# Minibinder edits against a Phytophthora DUF1697 domain-containing protein

Target, the DUF1697 domain-containing protein: MNSIADALSKAGFCNVETFLASGNIIFDMPVSTRGGPEPSMLAIEHQVENTLEELFGCHIPVFIRSMHEVAQLGEQVVKSAIAVNVVLVKEELTKQQRNIVETMSTDDDKLELLDNAFVWYSATKMSESPLFKVAFDKKLGVPVTVRALNTLRRIVNKFG

Starting binder (64 residues): MSRRAFAVVFISNAIRPILKEIFGEEEEEDDEDDPIALRQLERFLEDKGGSSIRKILDVLLSDQ

The two are predicted to dock like this:
Amino acid sequence: MNSIADALSKAGFCNVETFLASGNIIFDMPVSTRGGPEPSMLAIEHQVENTLEELFGCHIPVFIRSMHEVAQLGEQVVKSAIAVNVVLVKEELTKQQRNIVETMSTDDDKLELLDNAFVWYSATKMSESPLFKVAFDKKLGVPVTVRALNTLRRIVNKFG
Amino acid sequence: MSRRAFAVVFISNAIRPILKEIFGEEEEEDDEDDPIALRQLERFLEDKGGSSIRKILDVLLSDQ
């Protein structure tokens, strides 16, 4: 994890920390310099991806959120479920993508839509769920990643 | 103790099994998404090939 933190620091990100071995990175939100416009979240995300691509020699998708957004995700009311996971996308889901998510939702694997994410409530362990075999990124046509709700809460508790 | 204006970046699950193999498990059991990470790693290998995994390993092992 030091190589990742060092590369991001050299790229100009401040106070870079990592959390768990699962690939969670925290740093100070970049601010505009000398009165210029603030960089967009997507622009920051792209800068991180470029830095990691230079470091590793291949492209690896990343997904940025503000700590405020992570806190809001962590405040989801836990319904009766064995496992709760958040599926992250880079940009807001389109109407077509939202329809696909709604079609995948079942009584045993409920999918609750948000703006640029959805929450997956499993009545069973994820490895036992029929939805586990579904490639969300292929169904939606965009990159995704998954984090346990508890992981998001731990990030907020430690840093936020 | 807390910093108000933070960004959080989530790296794709595809490299999570590599990170866990090299740096060990996190302190406790937030491994509910491990099966998804293994599946995404398999697809990463299919798309990028083993040389990309080797490059990632080479970088991460240099941390030791």

All structures and binding effects described here were computed, not measured.

## A5->G + E26->V + D30->E

In the binder's loops, A5 made a backbone hydrogen bond with target M29, E26 touched target L20, and D30 bonded to target N150 and R154. Predicted affinity was essentially unchanged, so the starting design remained the template for further edits. G5 kept the backbone bond, while V26 and E30 had no stable partners, suggesting that those loop contacts were dispensable.

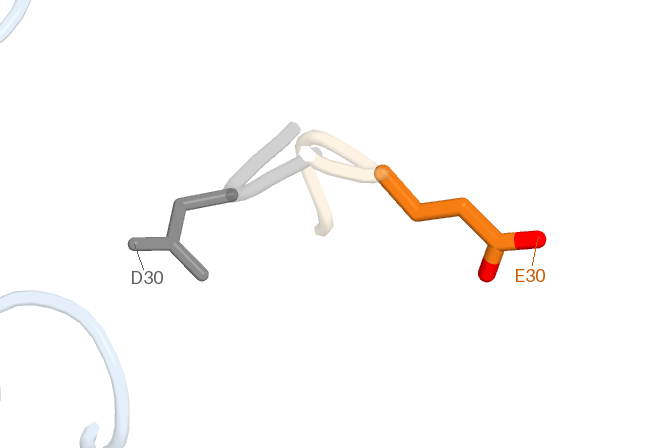
D30->E, with the old side chain gray and the new one orange; target residues, blue in other close-ups, are too distant to appear. Here and below, any dashes link polar atoms that lie close in one sampled model; the discussion ignores those that don't recur across predictions.

## A7->L + R39->K + D63->S

A7, in the binder's strand, contacted target F27, M29 and I64. On the helices, R39 grazed target F132 and K133, and D63 hydrogen-bonded to target M1 and S3. This candidate was predicted to bind more tightly and became the template. L7 additionally reached target P30, M41, I44 and S66, K39 rested on target F132, and S63 lost the hydrogen bonds. Leucine probably filled nonpolar space that alanine left empty, although its effect was not isolated.

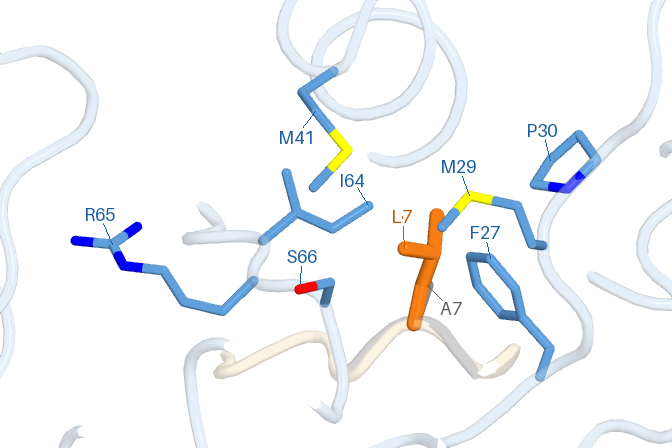
A7->L with target F27, M29, M41 and I64.

## F10->V + D30->Y + D33->Q

Strand residue F10 sat in a largely hydrophobic pocket including target F63, V70, L88, L152 and I155. D30 now hydrogen-bonded to target T151, and D33 to the backbone of target A148. The calculation strongly disfavored the candidate, giving no reliable complex. Valine may have been too small for the pocket.

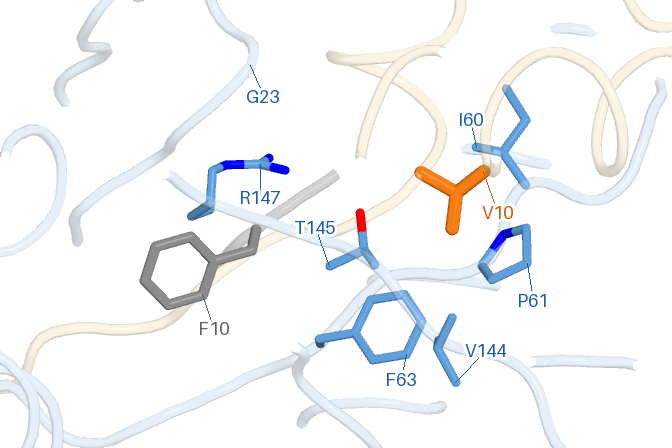
Overlay of F10->V with target P61, F63 and R147.

## L7->N + D33->N + L60->F

L7 occupied its nonpolar patch, D33 bonded to target A148, and L60, in the third helix, touched target F56. Predicted affinity was lower, and the binding mode was uncertain. A polar asparagine among the target's hydrophobic side chains was one plausible cause.

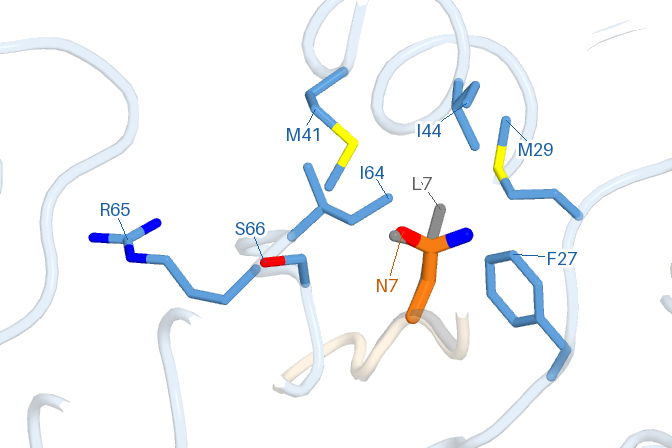
L7->N with target F27, M41, I44 and I64.

## L19->P + D30->A

L19, in the first helix, contacted target I4, and D30 bonded to target T151. The pair was expected to reduce affinity sharply, and no dependable pose emerged. Proline, which cannot donate a backbone hydrogen bond, may have disrupted the helix.

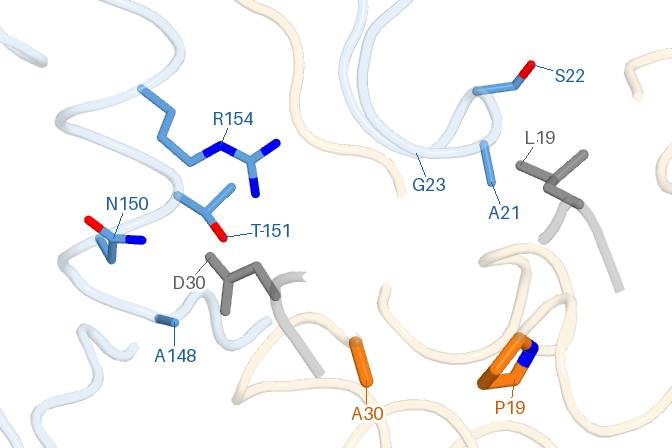
L19->P + D30->A with target A21, S22, T151 and R154.

## V9->F + R16->K

Strand residue V9 lay against target F27, V48 and V62, and R16 was near the like-charged target R147. The candidate was predicted to bind more weakly. F9 added target L8, I25 and I64, and K16 moved to target S22. The extra contacts did not explain the result, though the ring may have crowded the site.

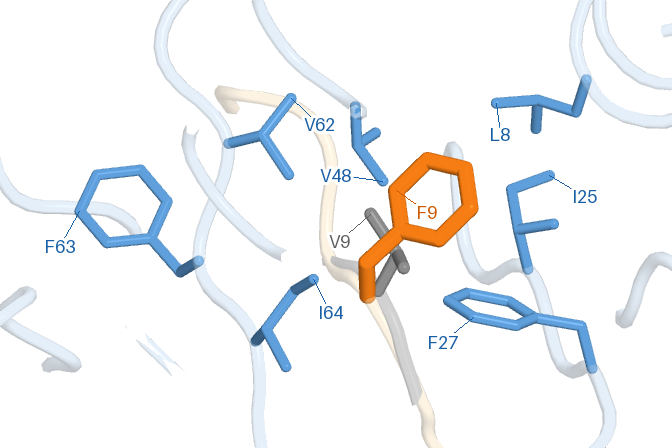
V9->F with target I25, F27, V48 and V62.

## R3->M + F10->L + E27->I

R3 brushed target G160, F10 filled its pocket, and E27 had no lasting partner. These edits were predicted to diminish binding greatly, leaving no trustworthy pose. As F10 was the only substantial contact edited, leucine was probably a poor substitute for its flat ring.

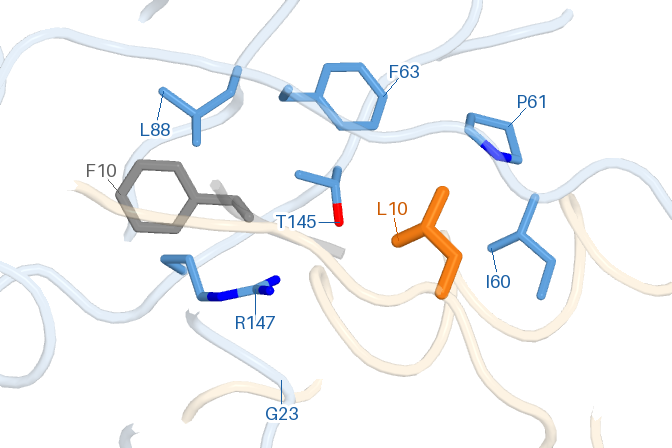
Overlay of F10->L with target F63, L88 and R147.

## V8->E + F10->P + Q40->D

Strand residue V8 contacted target I26, M67, V70 and I155 beside F10, while Q40 skimmed target V144 and T145. The calculation disfavored this combination. The binder shifted: E8 formed a salt bridge with target R147, P10 touched only target F63, and backbone bonds at binder positions 5 and 6 were lost. Removing two hydrophobic anchors likely displaced the strand.

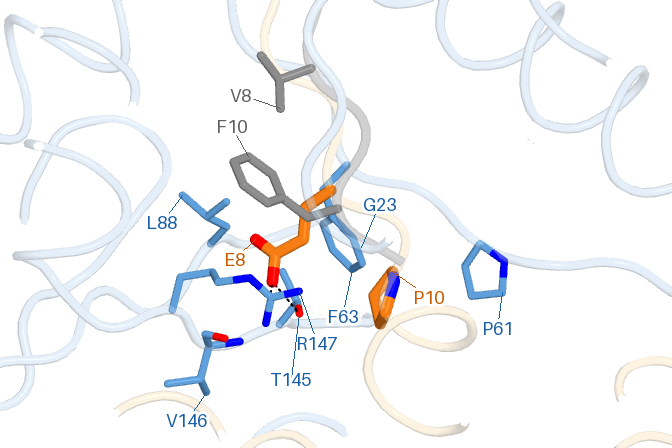
Overlay of V8->E + F10->P with target F63, T145 and R147.

## R3->V + R16->F + I36->V

R3 lay near target G160 and R16 against target R147. I36, in the second helix, contacted target W120, M126, F132 and V146. Predicted affinity was much lower, with no credible placement. Valine may have covered that hydrophobic patch less well, but the cause remained unresolved.

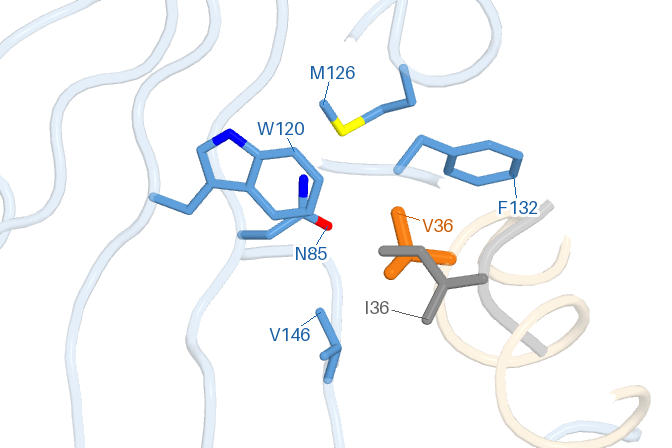
I36->V with target W120, M126, F132 and V146.

## A5->G + F6->D + S12->P

A5 and S12 made backbone bonds with target M29 and P61, respectively, and strand residue F6 rested on target I26 and M67. The edits were expected to reduce affinity. G5 switched to target F159, D6 approached the like-charged target D28, and P12 lost the backbone bond. Charge repulsion and the missing bond may both have contributed.

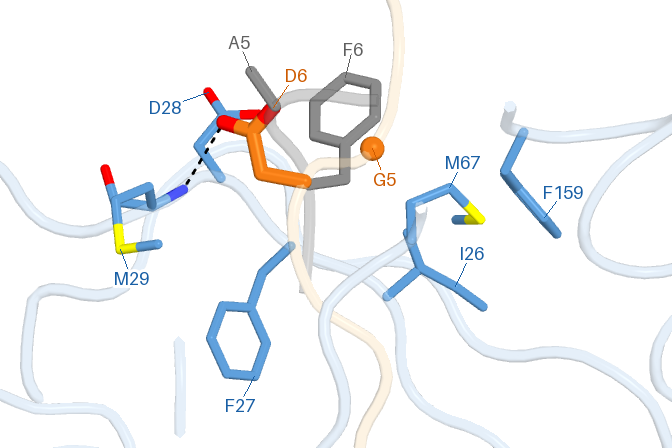
A5->G + F6->D with target D28, M29, M67 and F159.

## S12->R + I15->A + R43->M

S12 bonded to target P61, while helix residue I15 touched target I60 and R43 touched target A135 and K138. The candidate was predicted to bind far more weakly and could not be positioned reliably. The former contacts did not single out a cause.

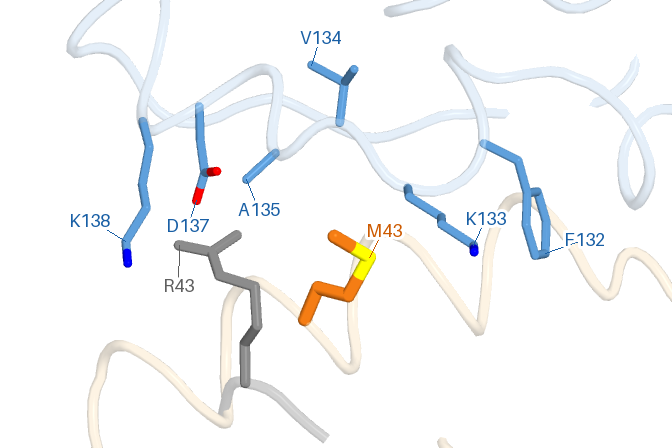
R43->M with target A135, D137 and K138.

## R3->S + R43->E + S52->T

R3 grazed target G160, R43 lay near the like-charged target K138, and S52 touched target C58. Predicted affinity stayed about level, and the template was kept. S3 of the binder had no stable partner, T52 retained its contact, and E43 neighbored target D137. Charge reversal at 43 apparently traded one repulsion for another.

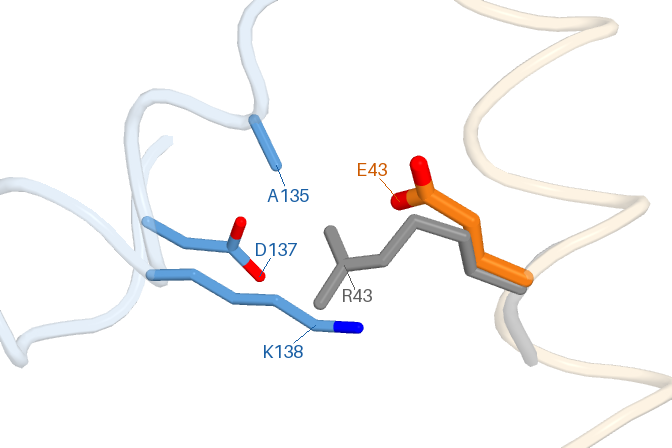
R43->E with target A135, D137 and K138.

## F6->Y + F10->Y + K20->F

F6 touched target I26 and M67, F10 occupied its pocket, and K20 brushed target A21. The set was strongly disfavored by the calculation, and its pose was uncertain. A hydroxyl at position 10 may have been hard to bury among nonpolar residues.

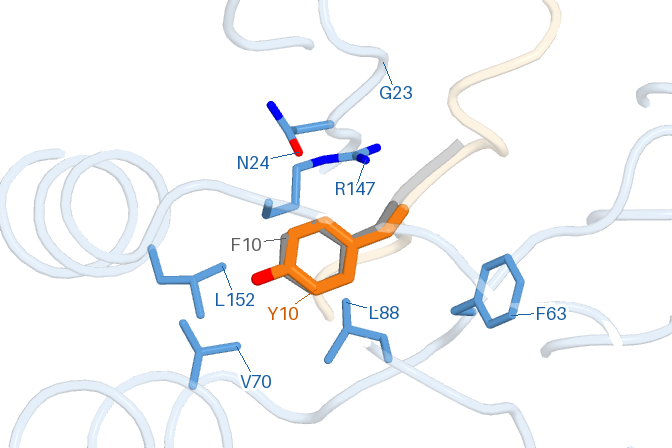
F10->Y with target F63, V70, L88 and L152.

## F6->A + V9->L + I36->Y

F6 contacted target I26 and M67, V9 target F27, V48 and V62, and I36 the patch around target M126. Together the edits were expected to enhance affinity, and this candidate became the template. A6 kept its backbone bond with target M67, so the ring seemed unnecessary. L9 added target I25 and I64, and Y36 lay on target M126, F136 and V146. Flexible leucine may have fitted where phenylalanine had not, though the gain could not be assigned to one edit.

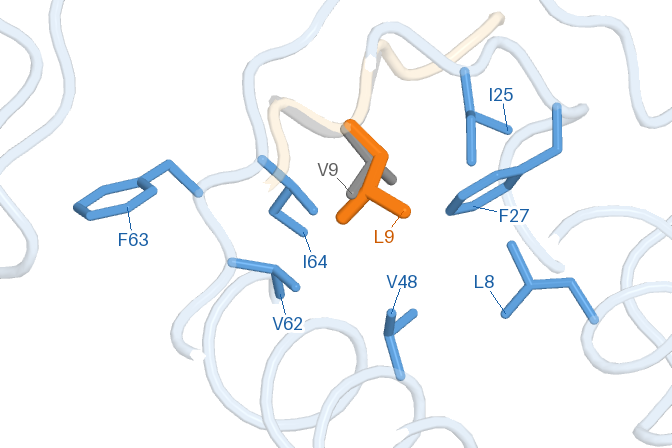
V9->L with target I25, V48, V62 and I64.

## D33->V + I56->R + V59->I

D33 contacted target V146, R147 and A148. In the third helix, I56 touched target F56, C58 and I60, and V59 touched target L55 and F56. Predicted affinity was lower. V33 lost its hydrogen bond, R56 reached only target G57, and I59 had no lasting contact. The charged arginine probably loosened this helix from its nonpolar surface.

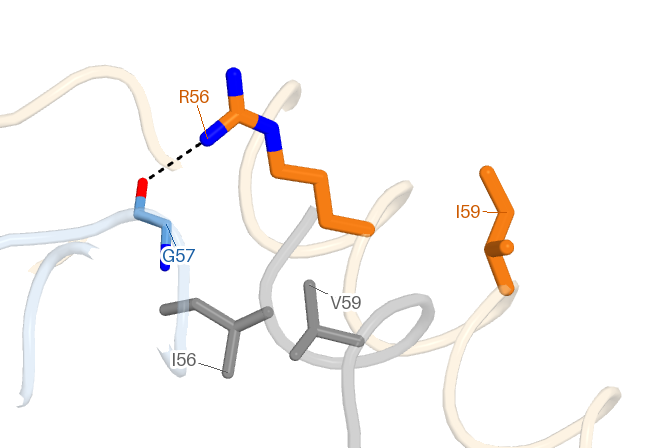
Overlay of I56->R + V59->I with target G57.

## F10->V + F44->Y + L60->A

F10 filled its pocket, F44 skimmed target C58 and H59, and L60 rested on target F56. The edits were predicted to diminish binding severely, with no convincing complex. Shortening two hydrophobic side chains likely left gaps, consistent with the earlier F10->V candidate.

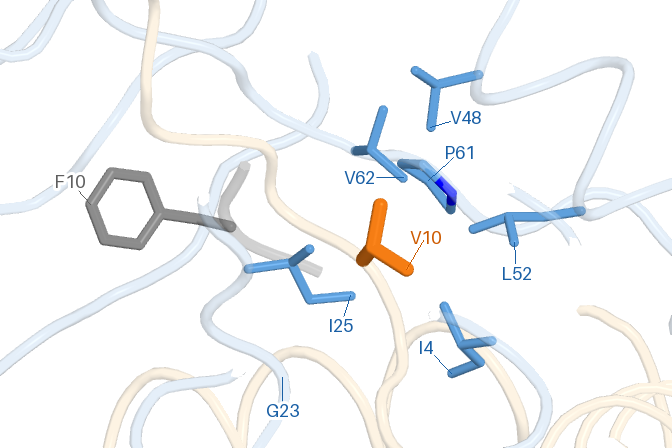
Overlay of F10->V with target I25, V48 and V62.

## R3->D + L9->W + L60->N

R3 now touched target F159, L9 sat among target I25, F27, V48, V62 and I64, and L60 contacted target F56. Much weaker binding was predicted, and no pose was dependable. Tryptophan may have overfilled the site, and asparagine was probably a poor partner for an aromatic ring.

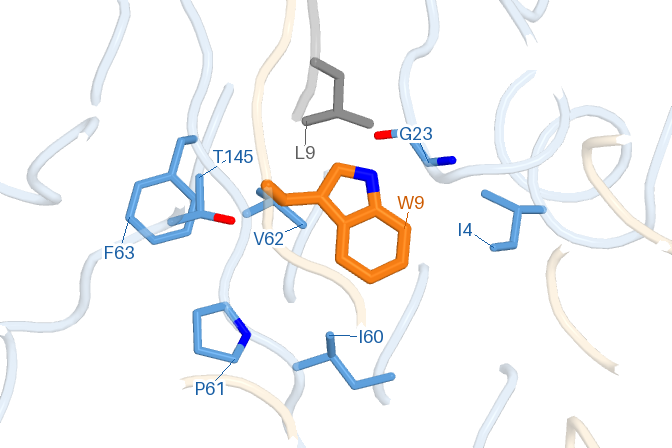
Overlay of L9->W with target I60, V62 and F63.

## M1->S + E26->V + Y36->L

Binder M1 and E26 only brushed target G160 and A21, respectively, whereas Y36 lay on target M126, F136 and V146. The calculation disfavored the candidate. S1 and V26 had no stable contacts, and L36 exchanged target F136 for F132. Since the other edits were peripheral, losing the broad aromatic ring was the likeliest reason.

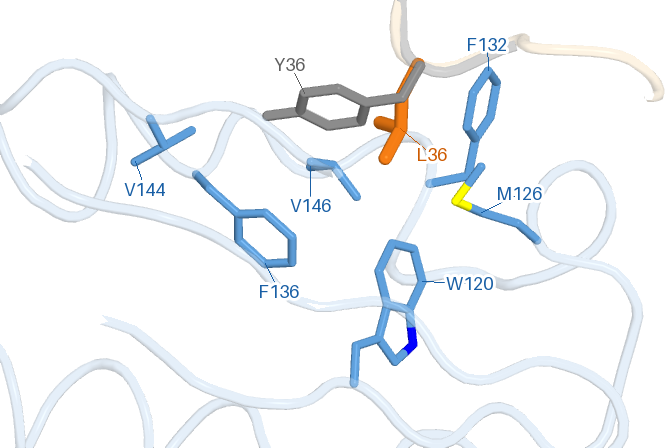
Y36->L with target M126, F132, F136 and V146.

## I11->F + E32->D

I11, just past the strand, touched target I4 and G23, and loop residue E32 grazed target V84, N85, M126 and A148. The pair was predicted to boost binding greatly and was carried forward. F11 additionally reached target S22, I25, L52, I60 and V62, while D32 hydrogen-bonded to target A148 and T151. The ring probably filled a hydrophobic cavity and the shorter acid may have secured the loop, but neither was tested alone.

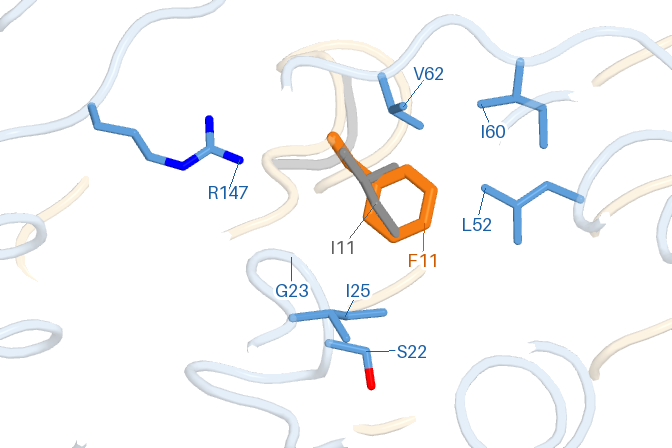
I11->F with target I25, L52, I60 and V62.

## The resulting design

The best design carried F6->A + A7->L + V9->L + I11->F + E32->D + I36->Y + R39->K + D63->S. It was predicted to bind far more tightly than the start, with a confidently modelled interface.

Final binder: MSRRAALVLFFSNAIRPILKEIFGEEEEEDDDDDPYALKQLERFLEDKGGSSIRKILDVLLSSQ

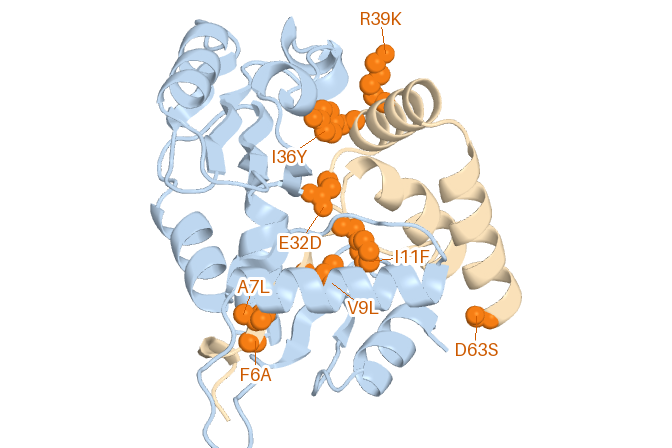
The final complex, with the target pale blue, the binder pale orange and the edited side chains as orange spheres.

## What the target wants

The predictions favored a binder whose residues 5–11 paired by backbone hydrogen bonds with two target segments, G23–M29 and F63–M67. Hydrophobic side chains anchored this stretch: leucine at 7 and 9, valine at 8, and phenylalanine at 10 and 11. Alanine sufficed at 6. Elsewhere, the predictions favored tyrosine at 36 against target M126 and V146, aspartate at 32 near target A148 and T151, and aliphatic residues at 56, 59 and 60 around target F56.

Every candidate replacing F10 was disfavored, as were those with aromatics at 9, polar or charged residues at 7, 8, 56 or 60, or proline at 12 or 19. Because edits always came in groups, these preferences for individual positions remained inferences.